# Reshaping a minibinder against cyclopropane-fatty-acyl-phospholipid synthase

The target is cyclopropane-fatty-acyl-phospholipid synthase from Pseudomonadota, or possibly one domain of it. The site combines a largely hydrophobic strand, which can pair with a binder's backbone, with neighboring helices and loops bearing aromatic and charged side chains.

Target sequence: MFEHVGRPYFEAYFRKIGELLERDGVVLLHTIGRSGPPSVTNAWITKYIFPGGYIPALSEMTAAIEKAGLLINDVEILRFHYADTLKAWAERFAKHRAQFVESKGETFCRMWEIYLGMCEAAFRSSDLVVYQVQLSKAKDVVPGTRDYLYR

Starting binder, 79 residues: DSAEFLAMLKAELEEHFGSSGDDGYDVVIVVSADDDDDFVAAEIPLKGPSSREDLLRHLRRILRILPPPNVALILRPRR

The two are predicted to dock like this:
Amino acid sequence: MFEHVGRPYFEAYFRKIGELLERDGVVLLHTIGRSGPPSVTNAWITKYIFPGGYIPALSEMTAAIEKAGLLINDVEILRFHYADTLKAWAERFAKHRAQFVESKGETFCRMWEIYLGMCEAAFRSSDLVVYQVQLSKAKDVVPGTRDYLYR
Amino acid sequence: DSAEFLAMLKAELEEHFGSSGDDGYDVVIVVSADDDDDFVAAEIPLKGPSSREDLLRHLRRILRILPPPNVALILRPRR
């Protein structure tokens, strides 16, 4: 079931972020999460996509963020965008494979091809999403409206 | 393995934003968990856009095209 990671891990993670974040700094968190309530991580995802990890619900992340004294400025949910992005990345990697074999070796390239394919399948077929969360220590660190994100 | 991943992420970020610069927002701290005792933080100097707003917008776009690691990017202006 749970074997290790959970809320204490997220609390420590965001506490570390808070320690590194300066008063006028901004954090962009880019993390895998699940749509829906807290749940245990699928075994094959734990084995191949996020080894040894726990995939949080948004509620678990936000609780830990608040406990660390960090403010949430923005949350964006990438539901299928990332599956499409991973497919495009895999196609681009395939076009330049010989170059990557020369610089990184055949074993690395095989690992990346498998990883990208598994990630695409996971984001397309499961409850996995990517959350992009913007954090800060004060409300006035970024502009008051979201217009700057879309200019 | 974790270090190898961070090196790859650094290379992708540097390709999109350039390496080290004299002005602007050009330090990103990438935080990930790699062992039971501590969290790994790596600094990536970037020659980014002229404003924090531009950097945030570019980072959001770039992160959408990377494989999905769990990372936090802490933006600090260079002094």

The binder's third strand pairs with target Val26, Leu28 and His30, while its second helix offers arginines to target Glu76. All structures and outcomes here are computed rather than measured, and real binding may differ. Each mutant alters binder residues in the working design, the best so far, and is compared with it.

## 1. Pro67Phe/Asn70Met

In the loop before the third strand, Pro67 touches target Trp112 and Tyr82, and Asn70 hydrogen-bonds to target Thr31 and Ile32. What do larger, nonpolar side chains do here?

Result: Predicted affinity increases greatly, and this becomes the working design. Phe67 meets target Tyr82 and Phe123, while Met70 settles against target Phe10, Tyr13 and Thr31. Burying aromatic surface probably helps, though the two contributions cannot be separated.

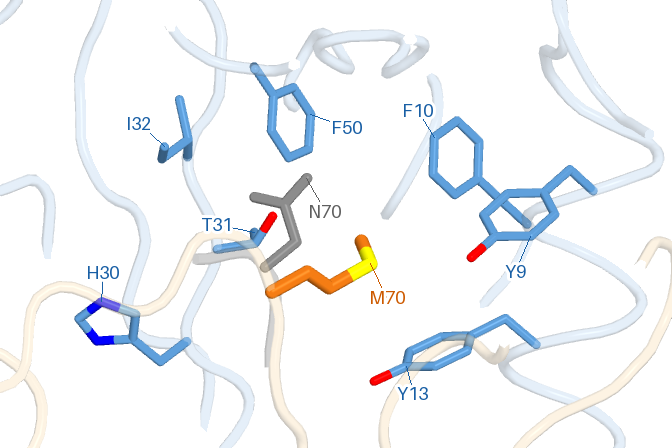
Asn70Met near target Phe10, Tyr13 and Thr31, with the old side chain gray, the new one orange and target residues blue. These views use one predicted model apiece and draw its polar contacts as dashes; the description keeps to bonds found in a majority of the models.

## 2. Ser20Tyr/Leu73Ile

Loop residue Ser20 has no lasting target contact, and Leu73 pairs its backbone with target Leu28. How do tyrosine and isoleucine compare?

Result: Predicted binding is weaker. Tyr20 finds no partner, and Ile73 keeps the pairing, so the contacts offer no clear explanation.

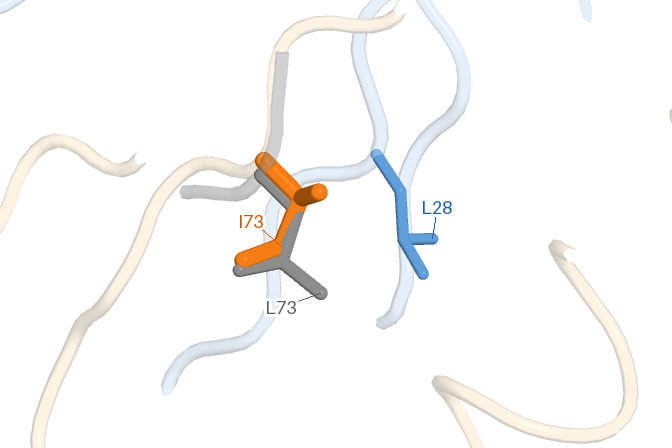
Leu73Ile beside target Leu28.

## 3. Leu66Phe/Pro69Arg

Leu66 makes no steady target contact. In the same loop, Pro69 rests on target Phe50 and forms backbone hydrogen bonds with target Thr31 and Ile32. What if both grow?

Result: Predicted affinity decreases. The Phe66 backbone bonds to target Tyr82, while Arg69 keeps its backbone bonds but trades target Phe50 for Gly53. Either change could be responsible.

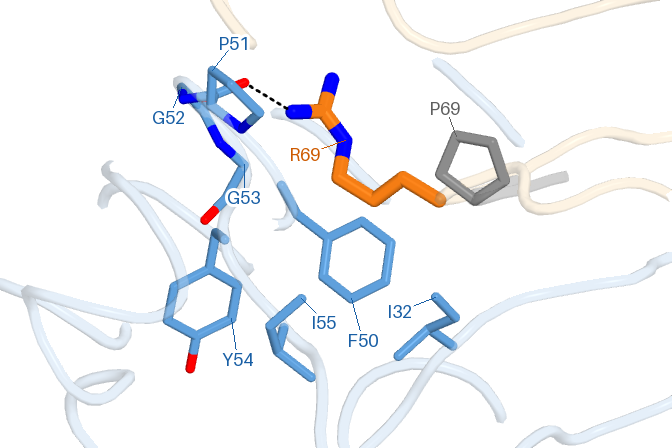
Pro69Arg with target Ile32, Phe50 and Gly53.

## 4. Asp38Tyr/Glu53Gln

Loop residue Asp38 has no regular target partner, and Glu53, in the second helix, lies against target Pro143 and Tyr148. What follows from replacing both acids?

Result: Predicted binding is much weaker. Gln53 keeps the same neighbors. Tyr38 covers target Tyr9, Ala12, Tyr13 and Lys16, while binder Phe39 loses the first three. The new ring may displace an already useful one.

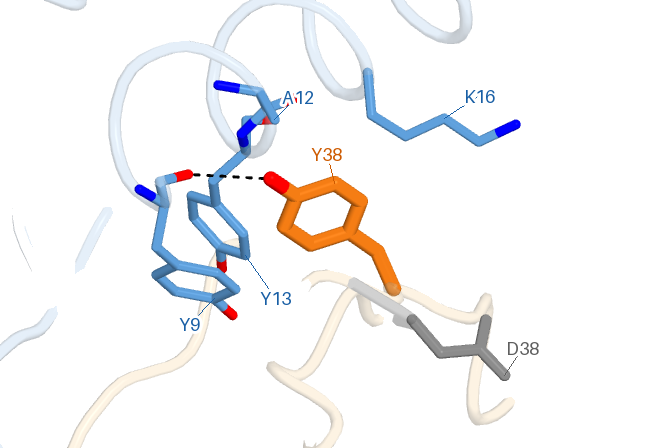
Asp38Tyr with target Tyr9, Ala12, Tyr13 and Lys16.

## 5. Glu53Leu/Pro69Glu

Glu53 touches target Pro143 and Tyr148, and Pro69 touches target Phe50. Does it matter if the helix loses an acid and the loop gains one?

Result: There is a large decrease in predicted affinity. Both new residues keep the old contacts, which leaves the cause uncertain. A carboxylate against the nonpolar ring of target Phe50 may be costly.

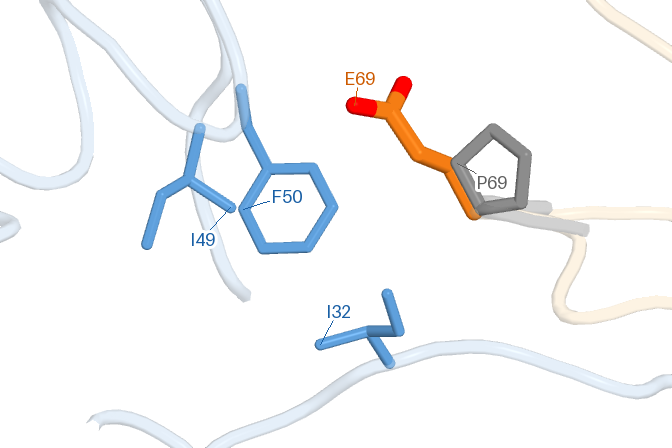
Pro69Glu near target Ile32, Ile49 and Phe50.

## 6. Asp34Ala/Val71Ala

Loop residue Asp34 has no stable target contact, while Val71 pairs with the backbone of target His30. What happens when both shrink to alanine?

Result: Predicted binding is far weaker. Ala34 grazes target Gly52, and Ala71 stays paired. Valine favors strands more than alanine does, so the third strand may be less well supported.

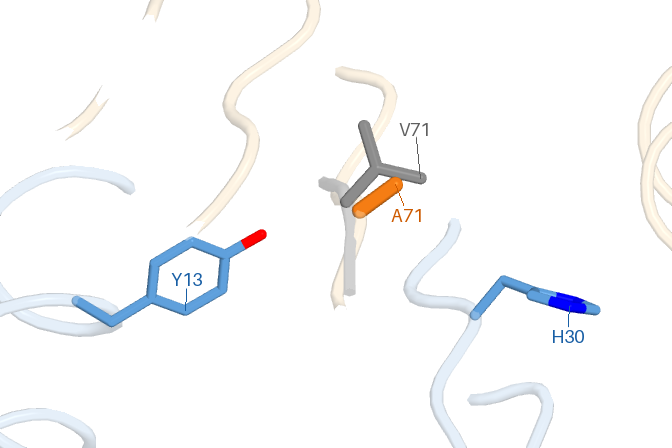
Val71Ala with target Tyr13 and His30.

## 7. Arg52Tyr/Met70Ile

Helix residue Arg52 touches target Val26 and bonds to the target backbone at Asp24 and Val141. Met70 contacts target Phe10, Tyr13 and Thr31. How do a ring and a branched chain fare?

Result: Predicted affinity decreases sharply. Tyr52 retains only the Asp24 hydrogen bond, although it lies against target Gly25, Val26 and Val141. Ile70 no longer meets target Phe10. Reach and flexibility may matter at either position.

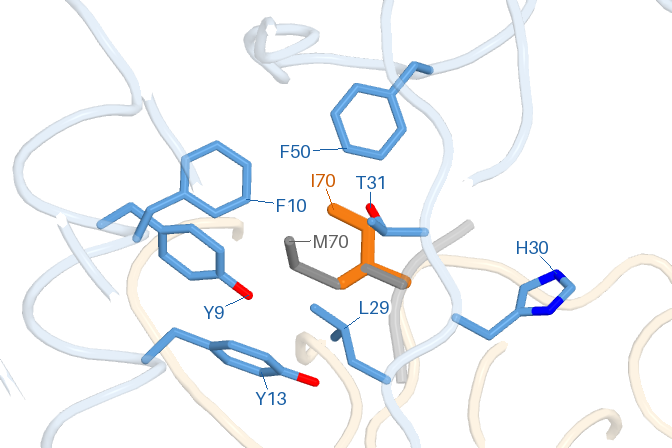
Met70Ile near target Phe10, Tyr13 and Thr31.

## 8. Glu53Gln/Pro69Arg

Glu53 still rests on target Pro143 and Tyr148, and Pro69 on target Phe50. What comes of combining these changes from mutants 4 and 3?

Result: Predicted binding is stronger, and both changes join the working design. Gln53 keeps its contacts, and Arg69 only brushes target His30 and Thr31. The loop rearranges: binder Pro68 takes over backbone pairing with target Ile32, and binder Phe67 meets target Phe50.

This arrangement may fit better, or removing the charge at position 53 may help. Each change earlier appeared in a poorer mutant, so its companion evidently matters.

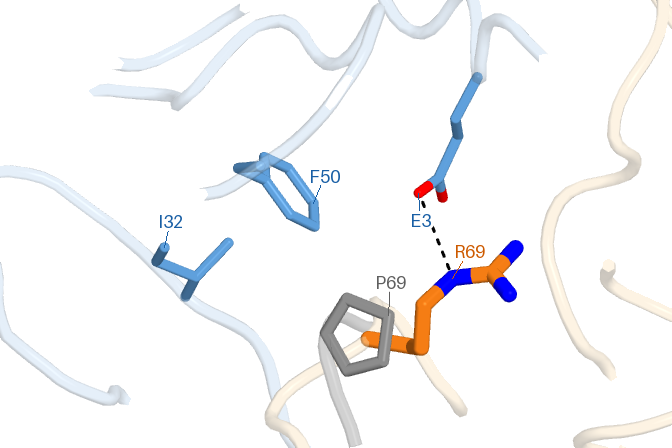
Pro69Arg with target Glu3, Ile32 and Phe50.

## 9. Met70Val/Ala72Tyr

Met70 lies among target Phe10, Tyr13 and Thr31, and strand residue Ala72 faces target Ile17. What if one shrinks and the other grows?

Result: Predicted affinity decreases greatly. The binder cannot be placed reliably, so no new contacts can be read. Valine may be too short, or tyrosine too bulky.

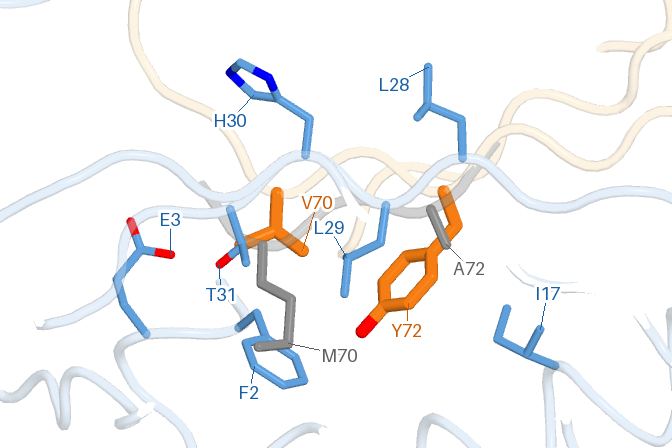
Met70Val/Ala72Tyr with target Ile17, His30 and Thr31.

## 10. Asp38Tyr/Phe39Ile

Asp38 lacks a steady partner, while Phe39, on the second strand, covers target Ala12 and Tyr13. What does moving the ring back one position do?

Result: Predicted binding is much weaker. Tyr38 contacts target Tyr13 and Lys16, but Ile39 has no lasting contact. Tyrosine apparently does not stand in for the lost phenylalanine.

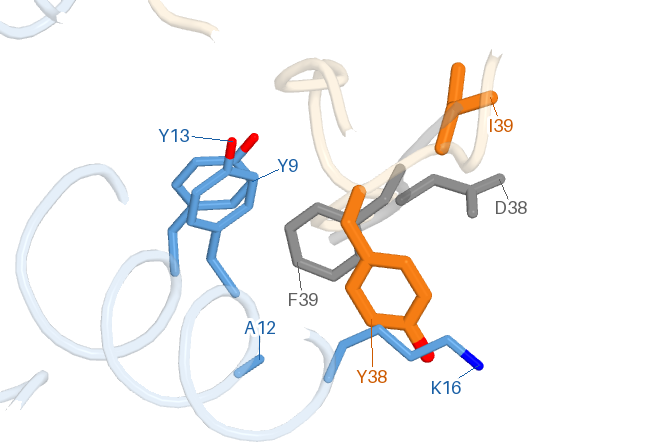
Asp38Tyr/Phe39Ile near target Ala12, Tyr13 and Lys16.

## 11. Asp36Gly/Asp38Tyr

Asp36 skims target Tyr9, and Asp38 has no regular contact. How does the tyrosine behave with a flexible glycine in its loop?

Result: The decrease in predicted affinity is large. Gly36 still skims target Tyr9, and Tyr38 reaches target Ala12, Tyr13 and Lys16. Elsewhere, binder Leu63 loses its hydrogen bond to target His30, suggesting that local gains can disturb the wider fit.

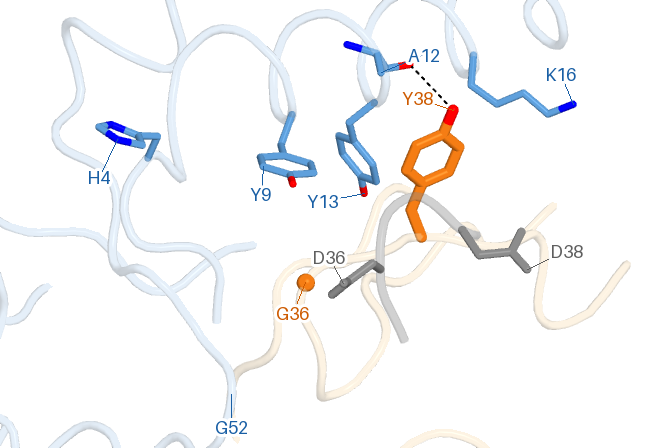
Asp36Gly/Asp38Tyr with target Tyr9, Ala12, Tyr13 and Lys16.

## 12. Asp38Tyr/Leu73Ile

Asp38 has no fixed partner, and Leu73 pairs with target Leu28. What happens when the tyrosine accompanies isoleucine in the strand?

Result: Predicted binding is far weaker. Ile73 stays paired and Tyr38 meets target Ala12, Tyr13 and Lys16, but binder Leu63 again loses its hydrogen bond. Both changes may contribute.

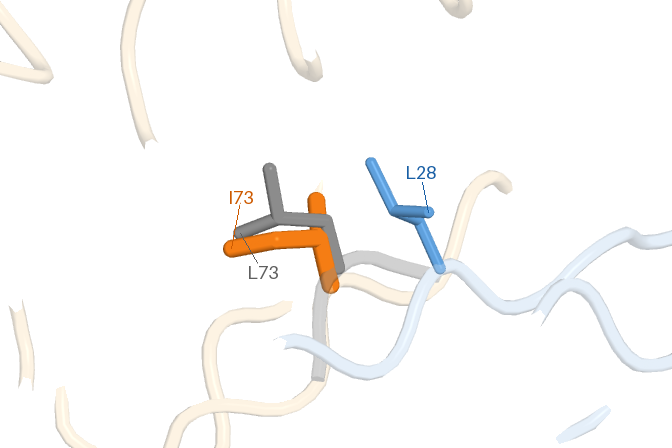
Leu73Ile next to target Leu28.

## 13. Asp37Ile/Asp38Tyr

Asp37 lightly touches target Tyr9, while Asp38 has no steady contact. What is the effect of two bulky, uncharged replacements?

Result: Predicted affinity decreases steeply. Ile37 finds no partner, and Tyr38 contacts only target Lys16. Asp38Tyr has now fared badly with five different companions, making it the likely common cause, although it was not tested alone.

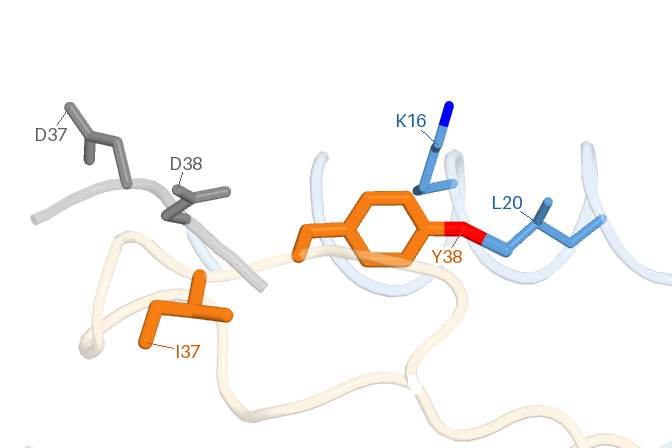
Asp37Ile/Asp38Tyr near target Lys16 and Leu20, with the old binder overlaid on the new pose.

## 14. Asp37Trp/Leu63Tyr

Asp37 grazes target Tyr9, and helix residue Leu63 nestles against target Leu28 and His30. How do aromatic side chains compare?

Result: Predicted binding is much weaker. Trp37 rests on target Tyr9, while Tyr63 keeps both neighbors and bonds to the backbone of target Leu28. Binder Leu56 loses contact with that leucine, so the larger ring may be nudging the helix aside.

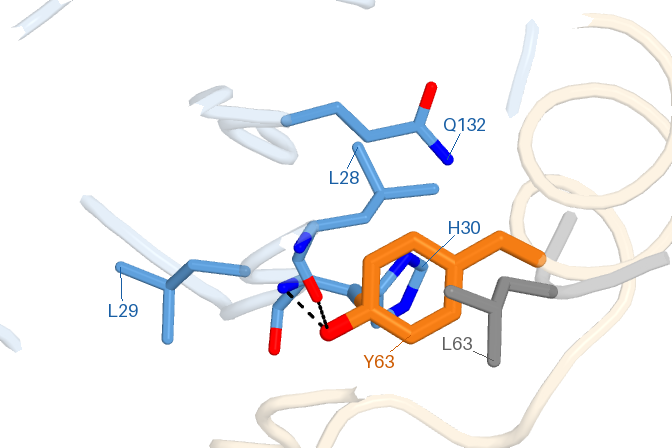
Leu63Tyr with target Leu28, His30 and Gln132.

## 15. Asp36Gly/Leu63Lys

Asp36 brushes target Tyr9, and Leu63 sits on target Leu28 and His30. What do a loop glycine and a positive charge in the helix bring?

Result: Predicted affinity decreases greatly. Lys63 forms a salt bridge with target Glu76 but leaves target His30. The binder shifts, and its Gln53 loses target Pro143 and Tyr148. The new charge pair probably cannot repay the disrupted packing.

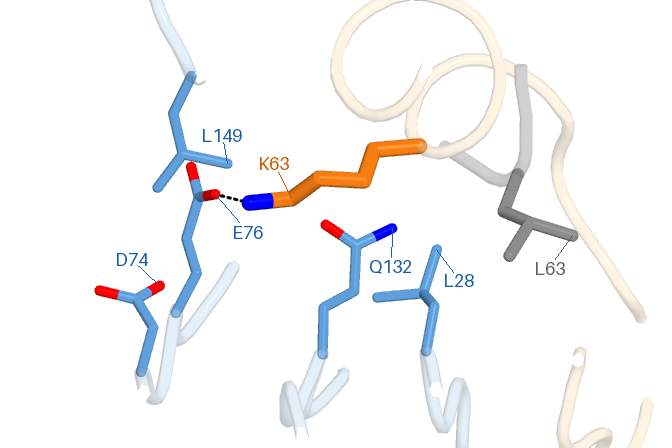
Leu63Lys near target Leu28, Glu76 and Gln132, with the old binder overlaid on the new pose.

## 16. Asp37Asn/Arg76Asp

Both loop residues make only glancing contact, Asp37 with target Tyr9 and Arg76 with target Leu20 and Glu22. What if one charge is removed and the other reversed?

Result: Predicted binding is weaker. Asn37 lies against target Tyr9, and Asp76 sits close to target Glu22. Repulsion between those two acids is a plausible cause.

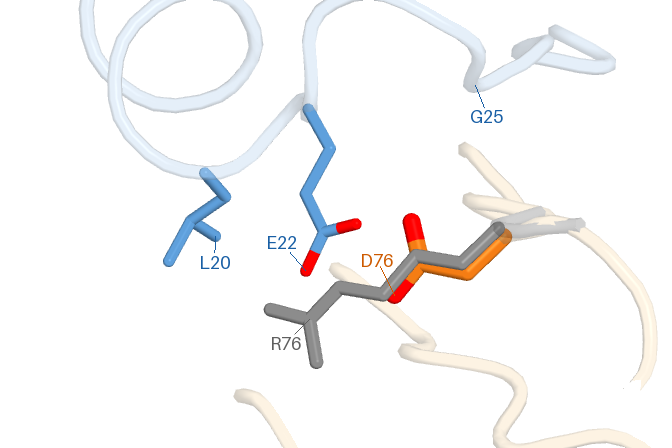
Arg76Asp with target Leu20, Glu22 and Gly25.

## 17. Ser32Pro/Ala33Asp

Ser32, ending the first strand, just reaches target Tyr13, and Ala33 has no lasting contact. What do added rigidity and charge do here?

Result: Predicted affinity is essentially unchanged, and the working design stays as it is. Pro32 leans on target Tyr13, while Asp33 finds no partner. This edge of the interface seems tolerant.

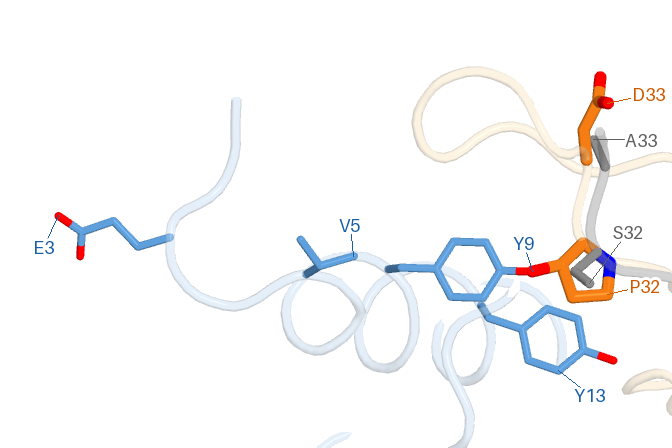
Ser32Pro/Ala33Asp near target Tyr9 and Tyr13.

## 18. Leu66Gly/Ile74Gln

Leu66 skims target His30, Tyr82 and Trp89, and strand residue Ile74 fits against target Ile17, Leu20 and Leu21. How do glycine and a polar amide perform?

Result: Predicted binding is far weaker. Gly66 makes only faint contact. Gln74 trades target Ile17 for Val27 and bonds to the backbone of target Leu21. An amide probably suits this nonpolar patch poorly, and glycine may loosen the loop, where binder Pro68 loses its backbone pairing.

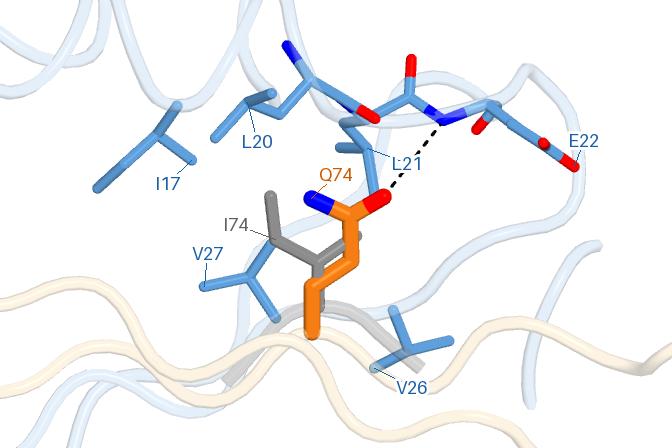
Ile74Gln among target Ile17, Leu20, Leu21 and Val27.

## 19. Phe39Lys/Arg69Glu

Phe39 covers target Ala12 and Tyr13, and Arg69 grazes target His30 and Thr31. What follows when the ring becomes a base and the base an acid?

Result: Predicted affinity decreases sharply. Lys39 merely brushes target Lys16. Glu69 forms backbone bonds with target Thr31 and Ile32 and lies against target Phe50, as in mutant 5. Losing the ring, placing an acid on a nonpolar surface, or both may be responsible.

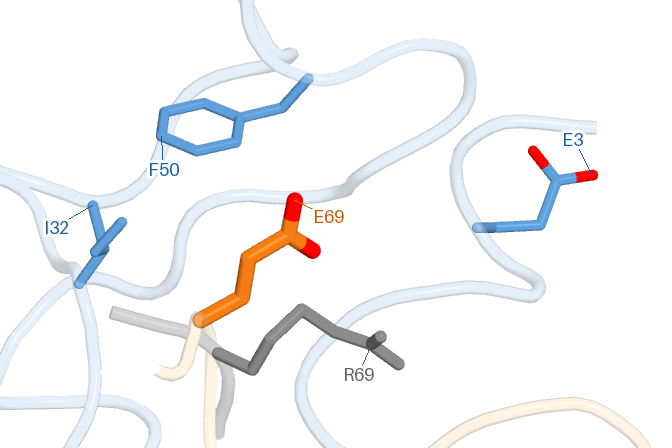
Arg69Glu with target Glu3, Ile32 and Phe50.

## What this target wants from a binder

The best design overall is mutant 8, which carries Glu53Gln/Pro67Phe/Pro69Arg/Asn70Met. Its interface is confidently modelled, and its predicted binding is far stronger than that of the starting binder.

Final sequence: DSAEFLAMLKAELEEHFGSSGDDGYDVVIVVSADDDDDFVAAEIPLKGPSSRQDLLRHLRRILRILFPRMVALILRPRR

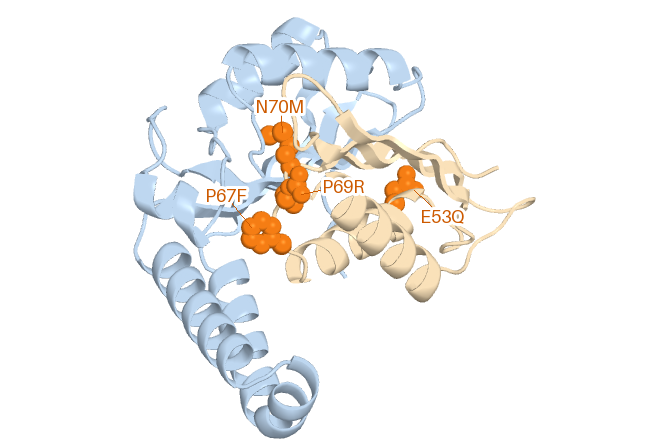
The final complex, with the target pale blue, the binder pale orange and the side chains of Glu53Gln/Pro67Phe/Pro69Arg/Asn70Met as orange spheres.

The predictions favor a binder strand in which Val71, Leu73 and Leu75 pair with the target backbone at His30, Leu28 and Val26. Between them, small Ala72 and hydrophobic Ile74 face the nonpolar patch around target Ile17. In the preceding loop, they favor an aromatic ring at 67 near target Phe50, Pro68 paired with target Ile32, and a long, flexible methionine at 70 reaching target Phe10 and Tyr13. Binder Phe39 adds a ring against target Ala12 and Tyr13.

Along the binder's helix, the favored arrangement places Leu56 and Leu63 on target Leu28, with Arg60 and Arg64 forming salt bridges to target Glu76 and Arg52 bonding to the target backbone at Asp24. Binder Gln53 and Arg69 are favored as a pair.

The predictions argue against tyrosine at binder position 38, loss of the ring at 39, tyrosine or lysine at 63, shorter side chains at 70 or 71, bulk at 72, a polar residue at 74, and acids at 69 or 76. Because every mutant carries two changes, each of these single-position preferences remains an inference.